Shaping a minibinder against ribosome-recycling factor

An arginine ringed by binder aspartates marked this site on bacterial ribosome-recycling factor. It projected from a helical surface rich in charged side chains, near a small nonpolar patch. All structures and changes in binding described here came from computational prediction, not measurement.

The target sequence was: MPQSIISGAEARMKHTIEDLHSDLGTLRTGRATPALLDKVMVDYYGSLTPLKTMGQVSVPDARQLLVTPYDASVVGTIANAISRTDLGVTAIADGKSVRVSVPTLTTERRKEMVKLAGKKSEAHKIAVRNIRQDANKDLEKLEKDGEISKDDLARFKGDVQKITDKMIAEVDKIGKAKEAEIMEI

The 64-residue starting binder was: MSEEEEIKRMYEDLLEWFERYVEAFREGEIEFDEDDIETIADYAFVFGDDEEFLERFERLLEEL

This is the structural model for those sequences.
């Protein structure tokens, strides 16, 4: 019972880390990465479908993405879906592929993106600590119900704290790496 | 969805979590600890550029 609370918290925190990677990957940094398109949805024969399930996304150079759909008939639909996003990119159908051009960022826009990356990182640290609070609440209930001792409660909360500290350090690492990437000339 | 709308949705989700935390604390279901101080500081940093969310957060903080 207590171990399942702890392992559940760890799994939720790992999901939070994965969410941070995805969230930071959609920031318009001036570098062409496949993650930029992770949240793009395409109307595929009436069904909203994630772009990344519809084809291969490659990076032929630092400012271009190439989307090669498994179904070439929807190249135009994909180009339109990408162009409608707020990513600031240009998407042009090129035969059986879509070429996505990523504009360079001004110095002012780059600073805005660093600030945004920082806020996303801090929000994910809050989410990790909130998961810790949920786990501690569940462990405290077991102690109040007499299922674990006060000494056991202290030990289990210590275990949750160790996992939390590890995940917070990981969020900091990911966030700082993204900020450095954005600031690279 | 624009970047601003995405951030506001994130702020709303965070604030809802804090509301549940305050309620649980007031009902005696959880205890306030030192990591909560650090979390409060993180909330203040995140909300610092949005006066409406900061005011809502501060009102909830007063219930602790």
């Amino acid at each position: 019972m207590p171990q399942s609370i702890i392992s559940g918290a760890e799994a939720r925190m790992k999901h939070t880390i994965e969410d941070l990677h995805s969230d930071l990957g959609t920031l318009r940094t001036g570098r062409a990465t496949p993650a930029l398109l992770d949240k793009v949805m395409v109307d595929y024969y009436g069904s909203l479908t994630p772009l990344k399930t519809m084809g291969q996304v490659s990076v032929p150079d630092a400012r271009q993405l190439l989307v090669t759909p498994y179904d070439a008939s929807v190249v135009g639909t994909i180009a339109n879906a990408i162009s409608r996003t707020d990513l600031g990119v240009t998407a042009i159908a090129d035969g059986k592929s879509v070429r996505v051009s990523v504009p360079t960022l001004t110095t002012e826009r780059r600073k805005e993106m660093v600030k945004l990356a920082g806020k996303k990182s801090e929000a994910h640290k809050i989410a990790v600590r909130n998961i810790r609070q949920d786990a501690n609440k569940d462990l405290e209930k077991l102690e109040k119900d007499g299922e674990i001792s006060k000494d056991d409660l202290a030990r289990f909360k210590g275990d949750v704290q160790k996992i939390t500290d590890k995940m917070i350090a990981e969020v900091d690492k990911i966030g700082k790496a993204k900020e450095a990437e954005i600031m690279e000339i | 969805m624009s970047e601003e709308e995405e951030i506001k949705r994130m702020y709303e989700d965070l604030l809802e979590w804090f509301e549940r935390y305050v309620e649980a604390f007031r009902e005696g279901e959880i205890e306030f600890d030192e990591d909560d101080i650090e979390t409060i500081a993180d909330y203040a940093f995140v909300f610092g550029d949005d006066e409406e969310f900061l005011e809502r957060f501060e009102r909830l903080l007063e219930e602790l």

That arginine, target R132, paired with binder D33, D35 and D36. The binder's first two helices covered target L116, A123 and I126, and the loop between them reached target K137. Each variant was built from and compared with the best design so far, the incumbent.

Y21F, in the binder's first helix, left predicted binding about the same. Either ring rested against target Q133, suggesting that the hydroxyl added little. The starting design remained the incumbent.

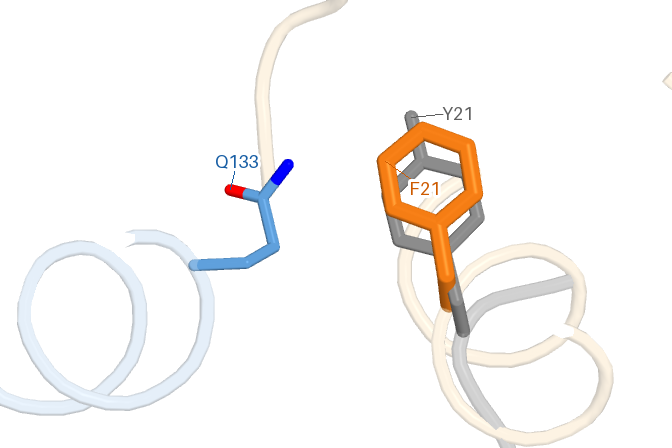
Y21F beside target Q133, with the old side chain gray, the new one orange and the target residue blue. These views use one predicted model apiece and draw its polar contacts as dashes; a bond that most other predictions lack is treated as absent in the text.

I30V in the loop, with D35E and F45K in the second helix, gave a better predicted binder. V30 still touched target K137. E35 lay against target R132 and Q161 without the aspartate's salt bridge and hydrogen bond. Position 45 lost a backbone hydrogen bond to target K119 and only grazed target E122, although a positive charge may have suited that acidic neighbour. No single mutation could be credited, and all three were carried forward.

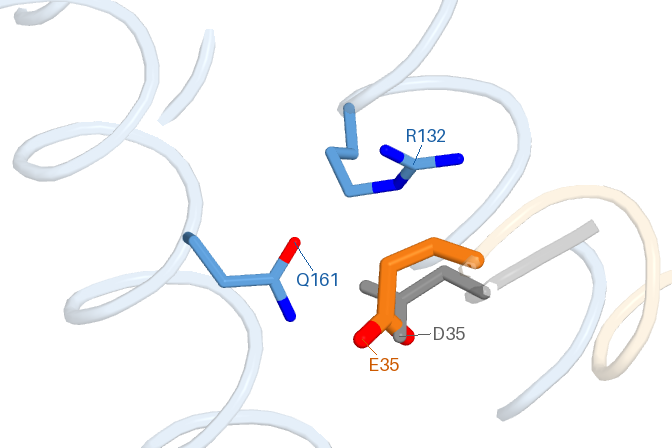
D35E with target R132 and Q161.

Y21F together with D42I, in the second helix, improved predicted binding, and both were kept. D42 had paired with target R129 but sat close to the like-charged E122. Isoleucine lay against target I126 and R129, while F21 stayed on Q133. Since Y21F had been neutral earlier, the gain probably came from replacing a repelled charge with nonpolar surface.

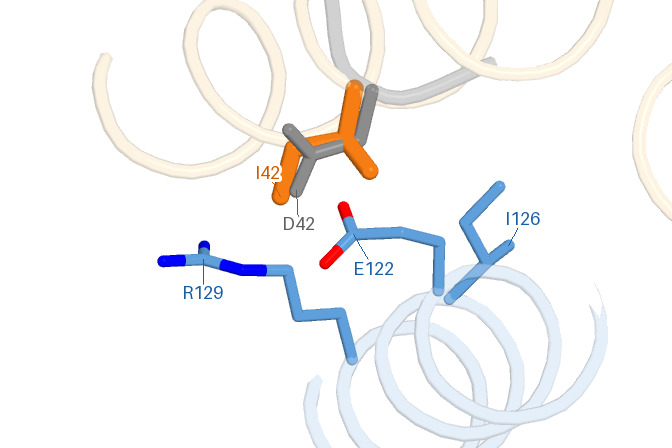
D42I among target E122, I126 and R129.

With W17A in the first helix and E38I and I42N in the second, computed binding went down sharply. Alanine scarcely reached target N130, where the tryptophan had rested. I38 made little of the glutamate's contact with target R129, and N42 kept I126 but lost R129. This variant alone could not apportion the loss.

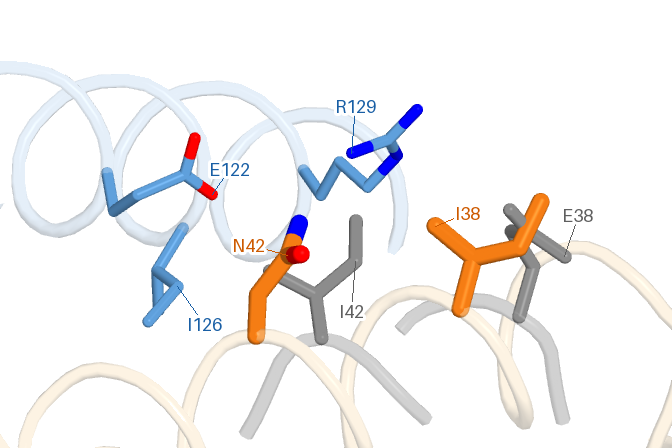
I42N and E38I facing target E122, I126 and R129.

E35D, D36Y and Y43L, all in the second helix, made a far poorer predicted binder. D35 formed a salt bridge with target R132 in place of R129, Y36 gave up the bridge to R132, and L43 could not hydrogen-bond to target N130 as tyrosine had. The binder also shifted on the target, perhaps because these polar links had held it in register.

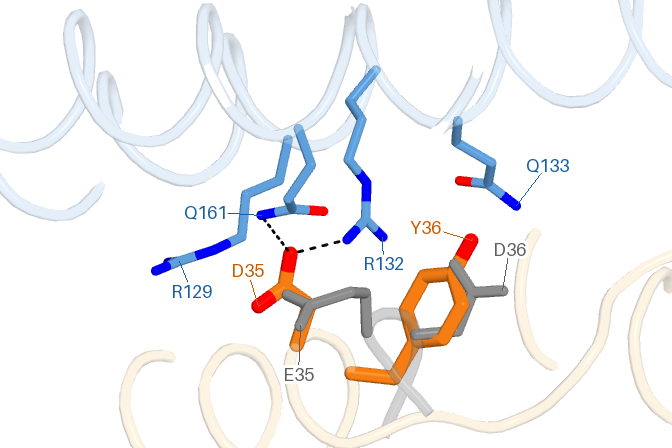
E35D and D36Y with target R129, R132, Q133 and Q161.

E38I and I42N, this time with W17 retained, greatly reduced predicted binding. Both positions again drew away from target R129, and binder E35 lost touch with target Q161. The pair was therefore harmful without W17A, possibly because a polar asparagine covered target I126 and the arginine's aliphatic stem poorly.

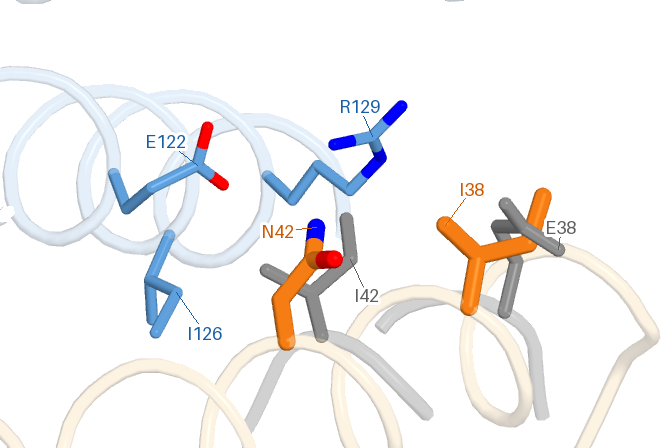
I42N and E38I near target E122, I126 and R129.

The variant with E6L in the first helix and E29D in the loop was expected to be a much weaker binder. Leucine removed a like charge near target D23, but also a salt bridge to K120, and found no lasting contact. The shorter D29 touched target K137 without pairing with its charge. The lost ion pairs plausibly outweighed any relief from repulsion.

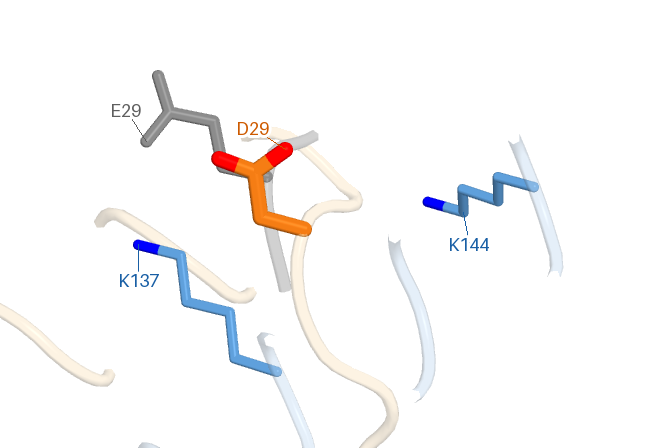
E29D with target K137 and K144.

V30I and E35D restored two starting residues, and computed binding went down. I30 added contact with target Q133, while D35 kept the bridge to target R129 and added a bridge to R132 and a hydrogen bond to Q161. Although binder E38 slipped off R129, the contacts did not readily explain the decline.

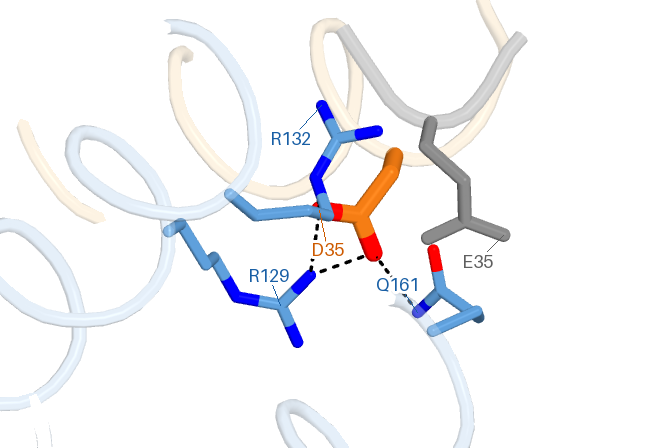
E35D among target R129, R132 and Q161.

Y11A in the first helix, combined with E35L, yielded a far poorer predicted binder. Y11 had only brushed target K119, whereas E35 had paired with R129 and lain against R132 and Q161. The variant could not be placed reliably, so its contacts were unknown. Removing an acid between arginines was a plausible cause, but Y11A may have contributed.

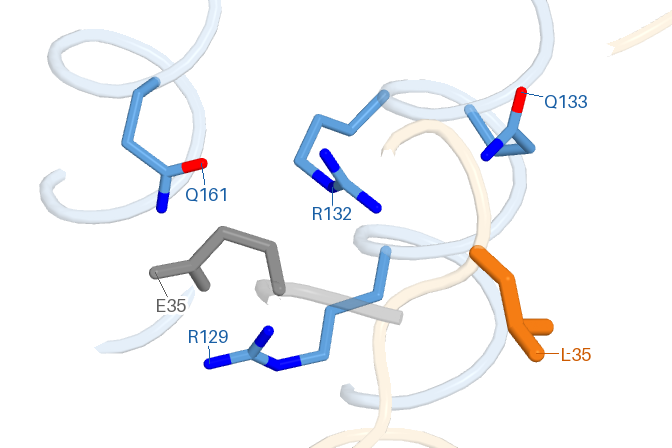
E35L, overlaid on the incumbent's pose, with target R129, R132, Q133 and Q161.

Predicted binding fell steeply with I7V and F21W in the first helix and T39D in the second. The smaller V7 hardly reached target L116, and W21 stayed on target Q133. D39 gained salt bridges to target R129 and R132, but binder D33 lost its own to R132. Another acid may simply have competed for arginines already engaged, though its effect was not isolated.

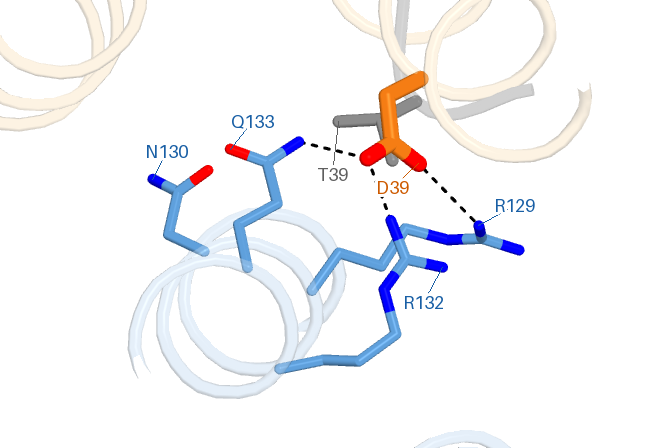
T39D with target R129, N130, R132 and Q133.

D36S alone, early in the second helix, made a much poorer predicted binder. The aspartate had formed a salt bridge with target R132 and a hydrogen bond with Q133. With the short, neutral serine, no dependable binding arrangement emerged. Like the variant containing D36Y, this pointed to a need for negative charge here.

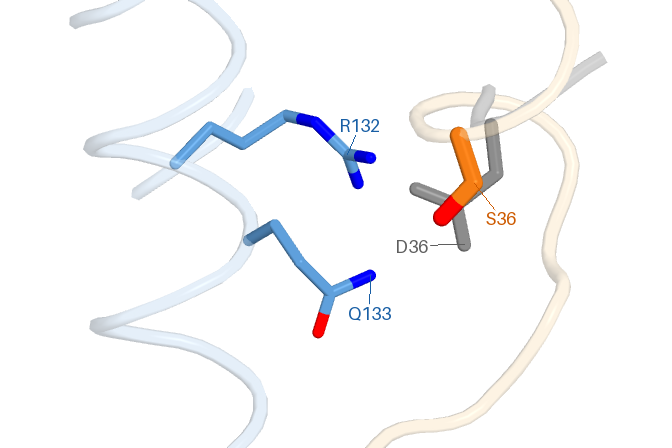
D36S, overlaid on the incumbent's pose, beside target R132 and Q133.

W17A alone, in the first helix, made a much better predicted binder and became the incumbent. Most contact with target N130 disappeared, but binder F21 and G28 gained backbone hydrogen bonds to target Q133 and K144, respectively, and V30 reached Q133. Removing the bulky ring may have let the helix and loop settle closer. Binder D36 lost its hydrogen bond to Q133, suggesting that its salt bridge mattered more. The benefit of W17A had been hidden in the earlier combination with E38I and I42N.

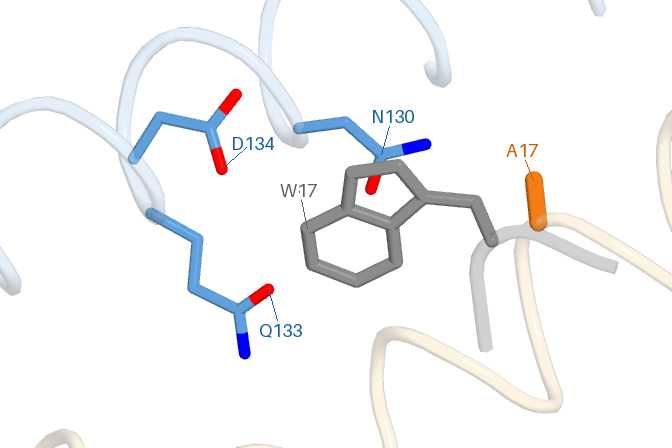
W17A opposite target N130, Q133 and D134.

E38L, with D49E in the loop after the second helix, reduced predicted binding. Leucine leaned on target R129 more than the glutamate had, but binder E35 lost a backbone hydrogen bond with that arginine. The longer E49 paired with target K115 instead of K119. Either rearrangement could have been responsible.

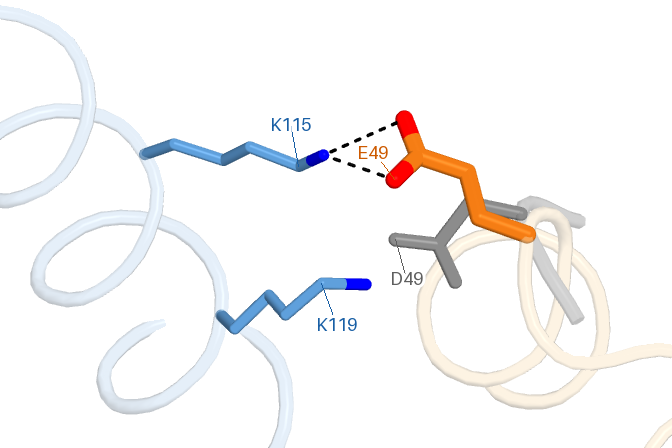
D49E with target K115 and K119.

I7V with I42S was expected to give a weaker binder. Valine again loosened contact with target L116. I42 had spanned target E122, K125 and I126, and serine lost K125 while gaining a hydrogen bond to E122. Binder E6 also lost its bridge to target K120. The new hydrogen bond apparently did not repay the lost nonpolar surface.

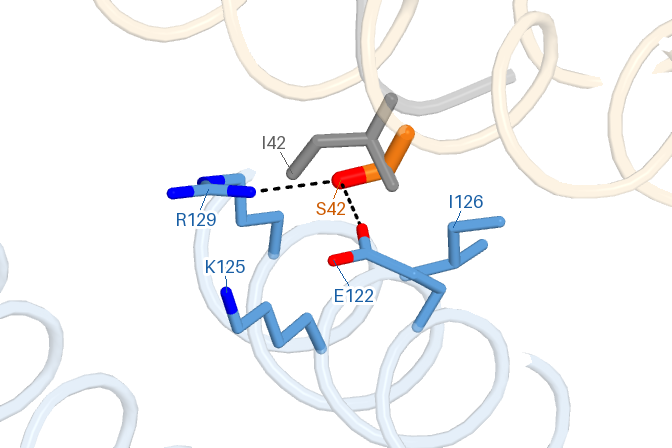
I42S among target E122, K125, I126 and R129.

After E3D, near the start of the first helix, predicted binding was essentially unchanged, and the incumbent stood. The shorter acid lost contact with target L116 but still paired with R109 and lay near E112, so side-chain length seemed to matter little here.

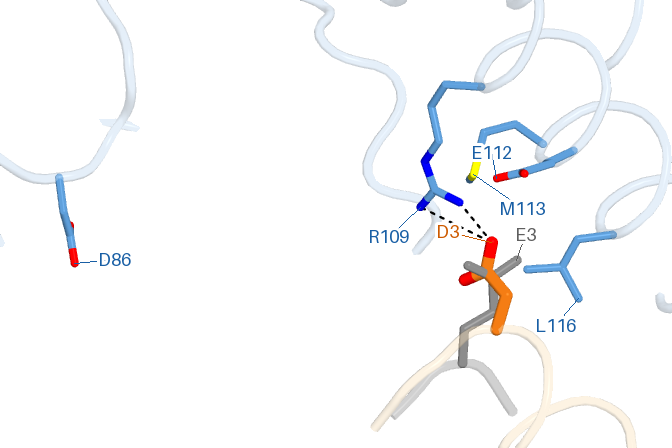
E3D with target R109, E112 and L116.

The best design overall carried W17A, Y21F, I30V, D35E, D42I and F45K. It was a far better predicted binder than the start, with a confidently modelled interface.

Its sequence was: MSEEEEIKRMYEDLLEAFERFVEAFREGEVEFDEEDIETIAIYAKVFGDDEEFLERFERLLEEL

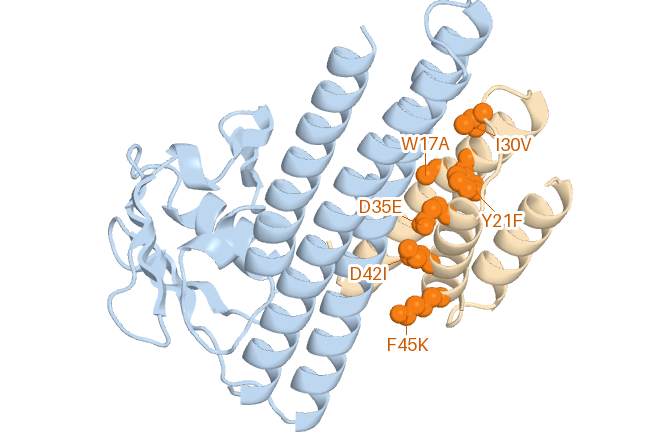
The final complex, with the target pale blue, the binder pale orange and side chains that differ from the start as orange spheres.

Against this target, the predictions favored well-placed binder acids: aspartate at 36, alongside D33, for target R132, and glutamate at 35 for target R129. Binder E6, E29 and D49 paired with target lysines, and either acid served at position 3. Over the nonpolar patch, the favored design had isoleucine at 7 for target L116 and at 42 for target I126, supported by binder M10, L14 and Y43. Binder position 17 did much better with a small side chain, and 21 accepted phenylalanine or tyrosine.

The clearest things to avoid for predicted binding were tryptophan at 17 and loss of the acid at 36. Combined mutations argued more tentatively against polar residues at 42, valine at 7, nonpolar replacements at 6, 35 or 38, shorter acids at 29 or 35, and an extra acid at 39.